Mutating a nanobody against a Bacillus DUF1653 protein

The target was a DUF1653 domain-containing protein from Bacillus.

Target sequence: MNKVNLKMQEAVLHLNKYDSSSKSAQDAQKLLNALKDTYDVVGFQFRHYKGGLYKVIGEAIHTETEEKLVIYEDHDGVLWARPKEMFFGKVIIDGKEIKRFTKID

Starting nanobody, numbered sequentially rather than by an antibody scheme: QVQLQESGGGLVQPGGSLRLSCAASGRTFSHYTMGWFRQAPGKGREFVASIGSNGVYTDYTDSVKGRFTISRDNAKNTMYLQMNNLKPEDTATYYCARFGDDDNVDSVSYVTHWGQGTQVTVSS

Predicted complex (target, then binder):
Amino acid sequence: MNKVNLKMQEAVLHLNKYDSSSKSAQDAQKLLNALKDTYDVVGFQFRHYKGGLYKVIGEAIHTETEEKLVIYEDHDGVLWARPKEMFFGKVIIDGKEIKRFTKID
Amino acid sequence: QVQLQESGGGLVQPGGSLRLSCAASGRTFSHYTMGWFRQAPGKGREFVASIGSNGVYTDYTDSVKGRFTISRDNAKNTMYLQMNNLKPEDTATYYCARFGDDDNVDSVSYVTHWGQGTQVTVSS
């Protein structure tokens, strides 16, 4: 757990304890949620259901479409981009829903 | 540097069978989705089949389903295409292909490495 994320979580919990409806507490919760998403994704490896192993190196926003993208690296260091919704989405294989990518701890 | 070398092509009568092999050099074969493309004279390369890095997920173009079987042996760094019930329209140069991404494996644009090709001719 990143020290910054832990300290922000503690700050949000403290604010929510005393006034969870305040604008400051709501803004802090939004920032904490954004940090949690980044913390749990960037720098981790993910396995595609077809077997390929990739490392997520970041997220980006497509300048023309405004679509959020996950940027990931293959074994040769080549960077690939995929819409975030698709990266974390599911596919249907033989009538079963499976994750397109699964995080490797 | 990765090199891919196909073998097993030849001349066969309609209804016959051939088995193509693709030998990969280098240490990374088992990390990548692999596939077969083919190119008839005067046409572009078209997708035939693909197989995921662990050999579990395969895909085929419609015209070869039920007749062709893709497989791989990661210990031997080799991919295979078993072609049964061959038809004259299967006549083409067959290319081994390696992909960097697992999702767009029916497109030539996502092939990172090609073999030199092996000729398959189906003629009566």

All structures were modelled, and whether a mutation strengthened, weakened or preserved binding was decided by computation rather than measurement.

The first mutant of the binder was H31Y+S53A. In CDR1, H31 had rested against target H75, while in CDR2, S53 had hydrogen-bonded to the backbone of target K50 and G51. The mutant was a better predicted binder than the starting design and became the reference. The larger Y31 reached target L53 as well as H75. A53 gave up the G51 bond but kept its backbone bond to K50, which binder N54 now also engaged. These gains may have outweighed some lost CDR3 contacts.

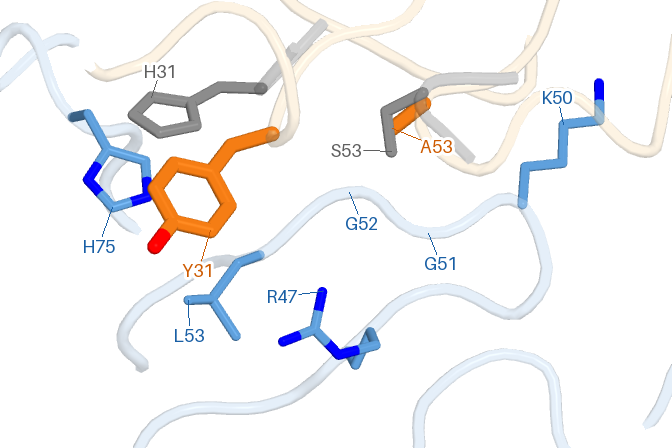
H31Y+S53A near target K50, G51, L53 and H75, with old side chains gray, new ones orange and target residues blue. Dashes in these pictures mark polar contacts in a single prediction; only those that persist from model to model count as bonds in the text.

D102P+V105T altered CDR3. D102 had packed against target H48, K50 and Y54 and hydrogen-bonded to the latter two, whereas V105 only grazed K50. Predicted binding was weaker. Proline kept the backbone bond to K50 but could not bond to Y54, and T105 added no contact. In this setting, the aspartate's polar interactions may have been missed.

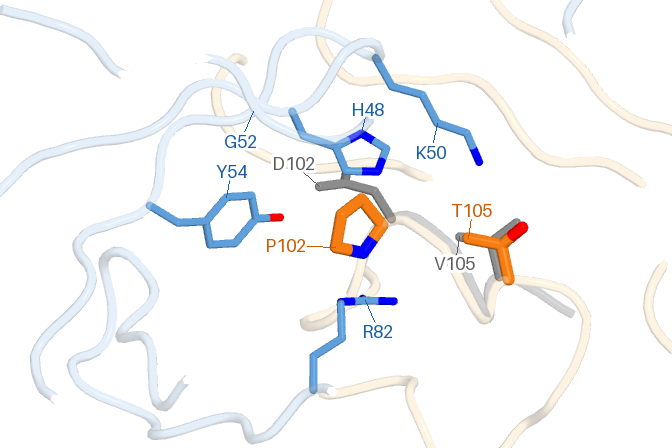
D102P+V105T with target H48, K50 and Y54.

D102P+D106R+S109L combined the same replacement of the aspartate beside target H48, K50 and Y54 with mutations at two CDR3 positions that had no stable target contact. It scored below the reference. Neither R106 nor L109 engaged the target, so they offered nothing obvious to offset the lost bond to Y54.

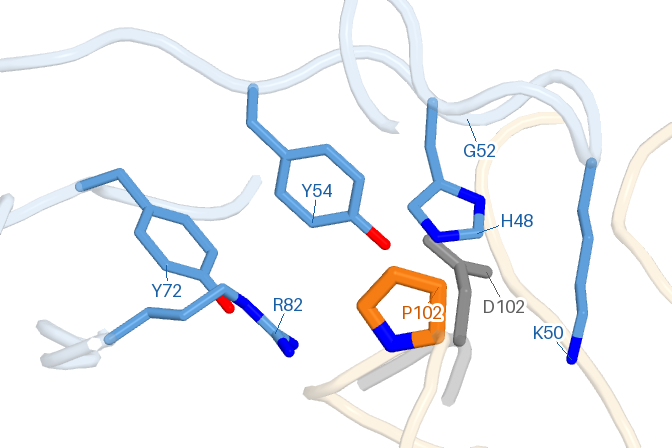
D102P with target H48, K50, Y54 and R82.

In G52A+D102P, the proline was paired with a mutation of a CDR2 glycine that had only brushed target K50. This was a much poorer predicted binder. The new methyl group of A52 packed against K50, while P102 again lacked the bond to target Y54. The contacts did not explain so large a drop.

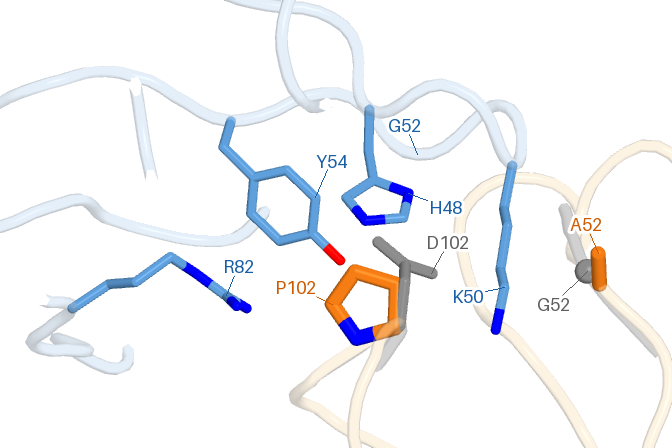
G52A+D102P around target H48, K50 and Y54.

G52A+D102P+D106R changed the same two residues flanking target K50, along with D106, which lay clear of the target. Predicted binding was weaker than for the reference. A52 and P102 behaved as before, and R106 found no partner, leaving it unclear why the loss was smaller with the arginine present.

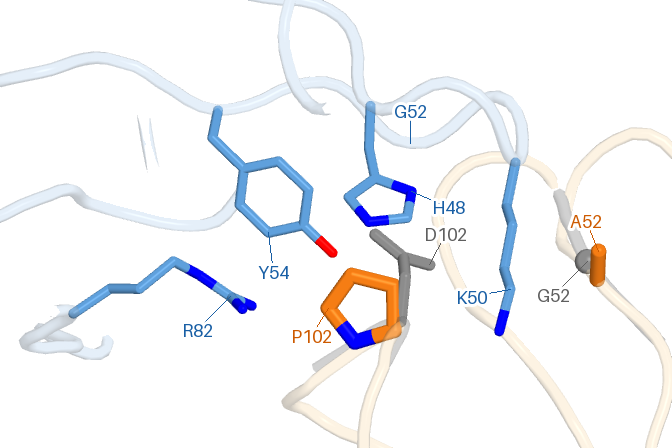
G52A and D102P beside target K50, H48 and Y54.

D102T+D103G replaced both D102 and its neighbor D103, which had hydrogen-bonded to target H48 and formed salt bridges with target R82 and R100. The mutant scored far below the reference, and no reliable binding pose emerged. Removing both carboxylates probably left this basic patch without a good partner, and glycine may also have loosened the loop.

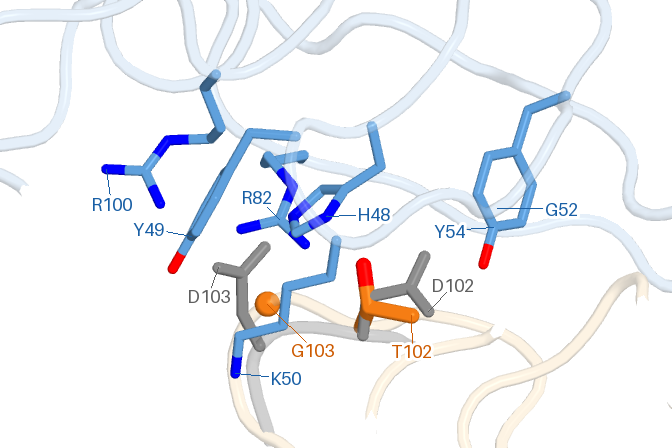
D102T+D103G with target H48, K50, Y54, R82 and R100.

R98S+G100L changed the start of CDR3. Binder R98 had formed a salt bridge with target D76, and G100 had lain lightly against target Y54, D74 and W80. Predicted binding was much weaker, and the complex could not be modelled with confidence. Serine could not supply the charge, and leucine may have been too bulky for the glycine's space.

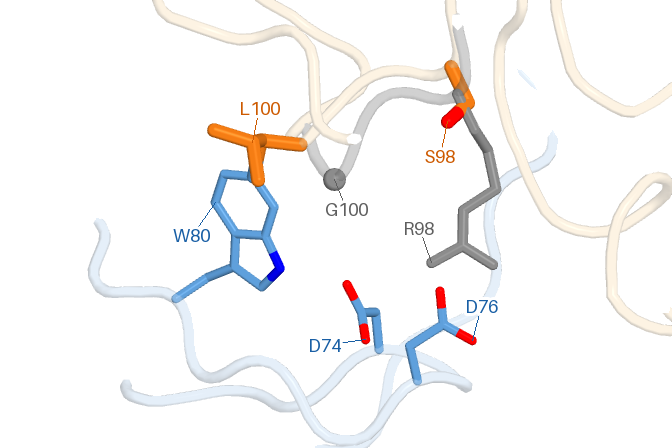
R98S+G100L near target D74, D76 and W80.

T33D+G52A+F99I touched all three CDRs. Neither T33 nor F99 had made a lasting target contact, and binder G52 only skimmed target K50. The mutant scored above the reference and replaced it. A52 packed against K50, D33 came just within reach of it, and I99 stayed off the target. An acid near this lysine plausibly helped, although a few CDR3 contacts were lost and no mutation could be credited alone.

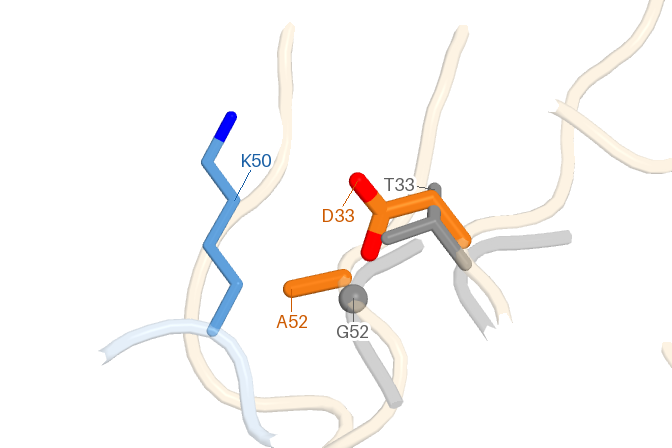
T33D+G52A beside target K50.

D102P+V105S was made on this new background. Here D102 had packed against target H48 and Y54 and hydrogen-bonded to K50 and Y54, while V105 grazed K50. The result was a better predicted binder, which became the reference. P102 packed against H48 and K50, binder D33 formed a salt bridge with K50, and binder D101 settled against target W80. S105 remained peripheral. Proline had accompanied losses earlier, so its value seemed to depend on context, perhaps on D33 being available to balance the lysine's charge.

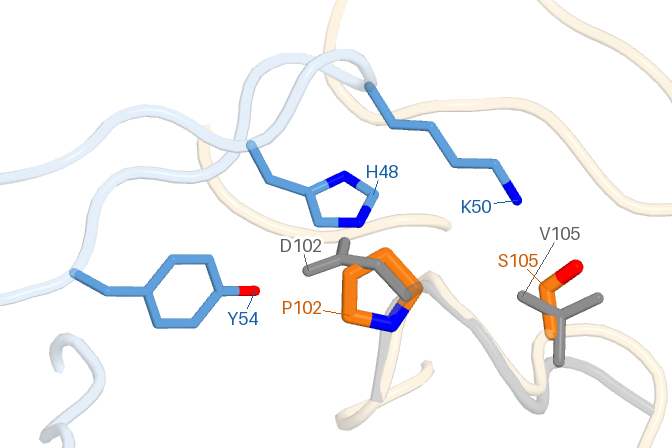
D102P+V105S with target H48, K50 and Y54.

Y32G+G100R came next. Binder Y32 had packed against target D74 and H75 and hydrogen-bonded to the backbone of H75 and D76, while G100 lightly touched target Y54 and W80. The mutant scored far below the reference and gave no dependable pose. Losing the aromatic ring and crowding the glycine's position were both plausible causes.

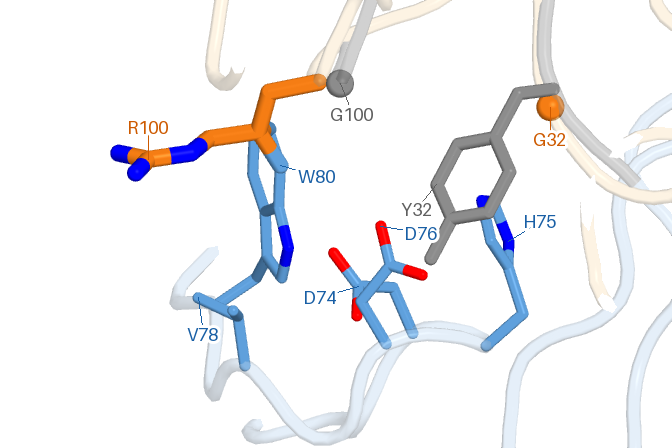
Y32G+G100R near target D74, H75, D76 and W80.

R98L+S105G replaced the arginine paired with target D76 and the serine at the edge of target K50. Predicted binding was weaker. Neither new residue held on to the target, and new contacts from binder Y32 and T112 apparently did not compensate. The missing salt bridge was the likeliest reason, since leucine cannot pair with a carboxylate.

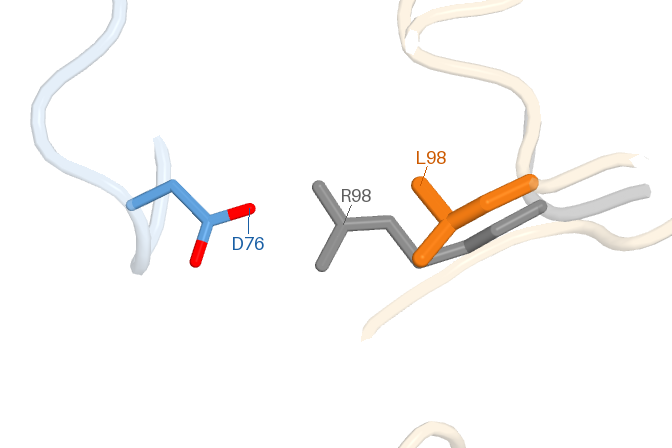
R98L beside target D76.

Y32Q+P102V+S105N changed the tyrosine against target D74 and H75, the proline against target H48 and K50, and the serine that brushed K50. It was a far poorer predicted binder, with no trustworthy pose. Glutamine lacked the tyrosine's flat packing surface and valine lacked the proline's backbone constraint, either of which could have mattered.

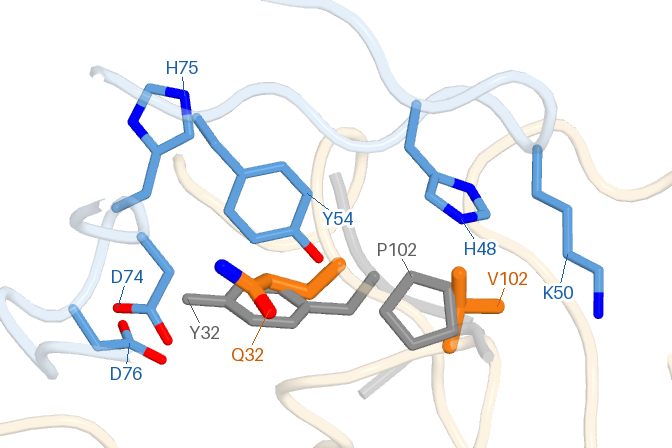
Y32Q+P102V with target H48, K50, D74, H75 and D76.

In D101W+P102Q, the mutated aspartate had packed against target W80 and formed a salt bridge with target R82, and the proline had rested on target H48 and K50. Predicted binding was much weaker. W101 packed against both W80 and R82, and Q102 added hydrogen bonds to target G52 and Y54, but the salt bridge was gone. Extra bulk and hydrogen bonds apparently could not replace the charge pair or the compact shape of the loop.

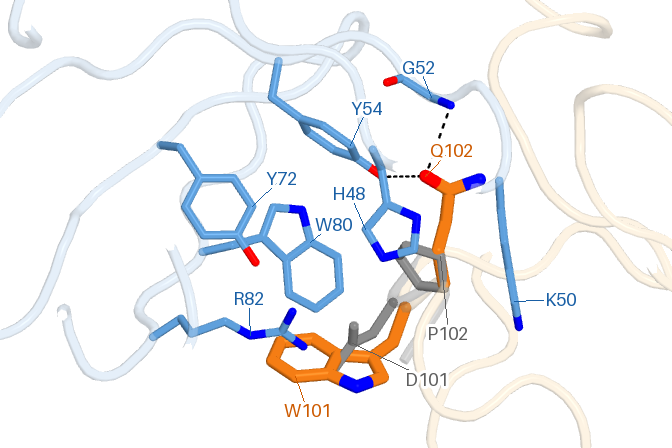
D101W+P102Q among target H48, K50, G52, Y54, W80 and R82.

D33V+N54T+Y57A altered the binder's hold around target K50. D33 had supplied the salt bridge, N54 had hydrogen-bonded to the backbone of target Y49 and K50, and Y57 had packed against target Y49, K50 and I93. The mutant scored far below the reference. V33 still touched K50 but carried no charge, and T54 and A57 lost steady contact. The drop probably reflected these combined losses around one target loop.

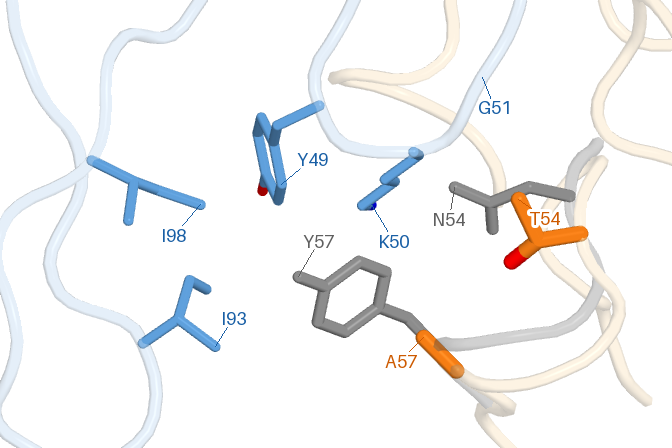
N54T and Y57A near target Y49, K50, G51 and I93.

Y32M+D33Q replaced adjacent CDR1 residues, the tyrosine bonded to the backbone of target H75 and D76 and the aspartate paired with target K50. This was a much poorer predicted binder. M32 only grazed D76 and Q33 only grazed K50. Although binder R98 gained a salt bridge with target D74, the flexible, neutral replacements seemed unable to anchor CDR1.

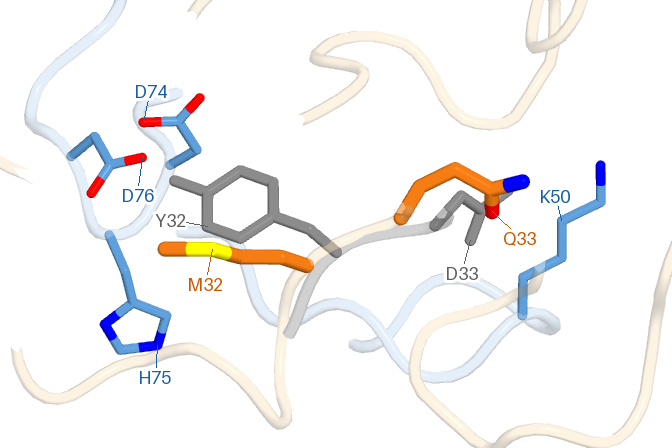
Y32M+D33Q with target K50, D74, H75 and D76.

Y57L+D101Y exchanged the tyrosine lying on target Y49, K50 and I93 and the aspartate beside target W80 and R82. Predicted binding was far weaker, and the binder could not be placed confidently. Leucine may have covered too little surface, while tyrosine, like tryptophan before it, put a large uncharged ring where an acid had met R82.

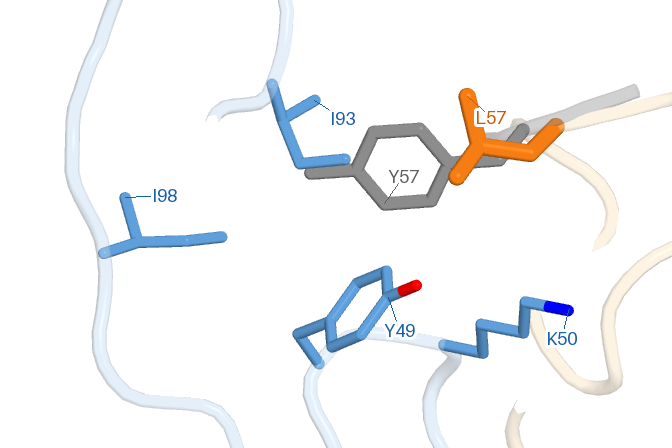
Y57L near target Y49, K50, I93 and I98.

D101N+Y110M changed two CDR3 residues that had packed against target W80, with D101 also pairing with target R82. It scored below the reference. Both replacements still touched W80, but N101 made only a hydrogen bond to R82. Because asparagine is close to aspartate in shape, this suggested that the charge mattered, though losing the Y110 ring may also have contributed.

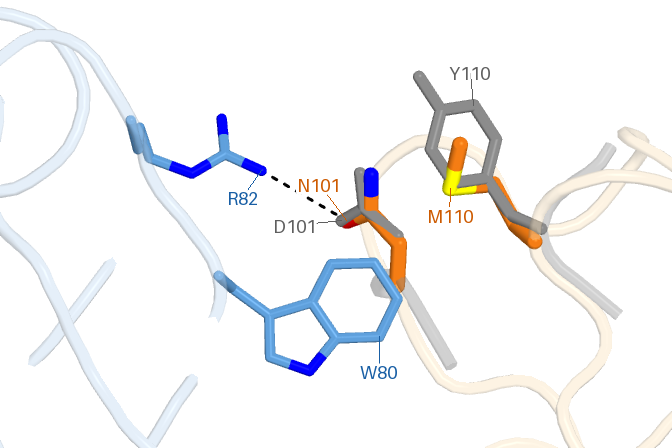
D101N+Y110M beside target W80 and R82.

D33N+N54Q made two conservative substitutions, at the aspartate paired with target K50 and the asparagine bonded to the backbone of target Y49 and K50. Predicted binding was much weaker. N33 only brushed K50, and Q54 made glancing contact with K50 and G51 without the hydrogen bonds. This site appeared sensitive to a lost charge, an extra methylene group, or both.

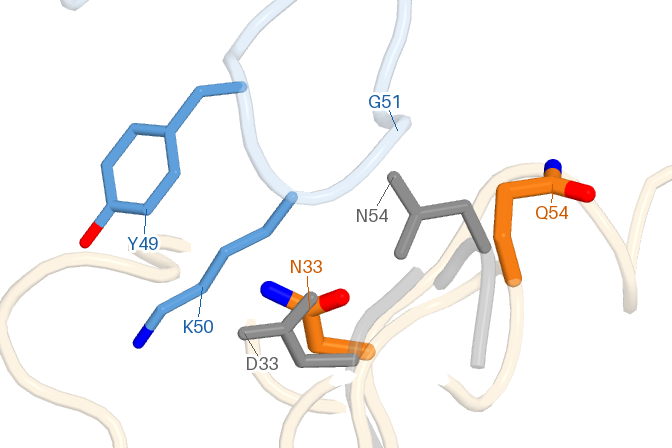
D33N+N54Q with target Y49, K50 and G51.

The best design overall carried H31Y+T33D+G52A+S53A+F99I+D102P+V105S. It was a far better predicted binder than the starting nanobody, and its interface was modelled with confidence.

Final sequence: QVQLQESGGGLVQPGGSLRLSCAASGRTFSYYDMGWFRQAPGKGREFVASIAANGVYTDYTDSVKGRFTISRDNAKNTMYLQMNNLKPEDTATYYCARIGDPDNSDSVSYVTHWGQGTQVTVSS

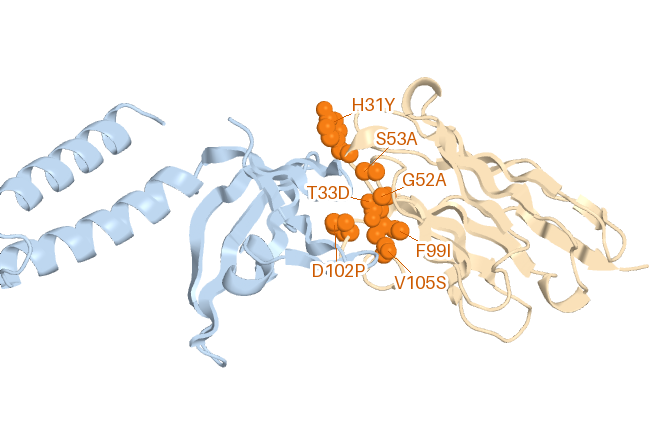
The final complex, with the target pale blue, the binder pale orange and side chains that differ from the start as orange spheres.

The predictions favored a binder that enclosed target K50 and its loop. This meant an acid at binder position 33, small residues at 52 and 53, an asparagine at 54 to bond to the target backbone, and an aromatic ring at 57 against target Y49 and I93. Proline at 102 was favored only in the mutant that also carried D33, I99 and S105.

On either side, the predictions favored complementary charges supported by aromatic packing. Binder D101 and D103 met the basic patch of target R82 and R100, and binder R98 paired with target D76. Tyrosines at 31 and 32 lay against target H75, and one at 110 against target W80.

The changes to avoid were neutralizing those charges, replacing the contacting tyrosines, altering N54, and putting bulk at binder positions 100 or 101. Because the mutations were tested in groups, these preferences remained inferences about individual positions, and additional contacts alone did not guarantee stronger predicted binding.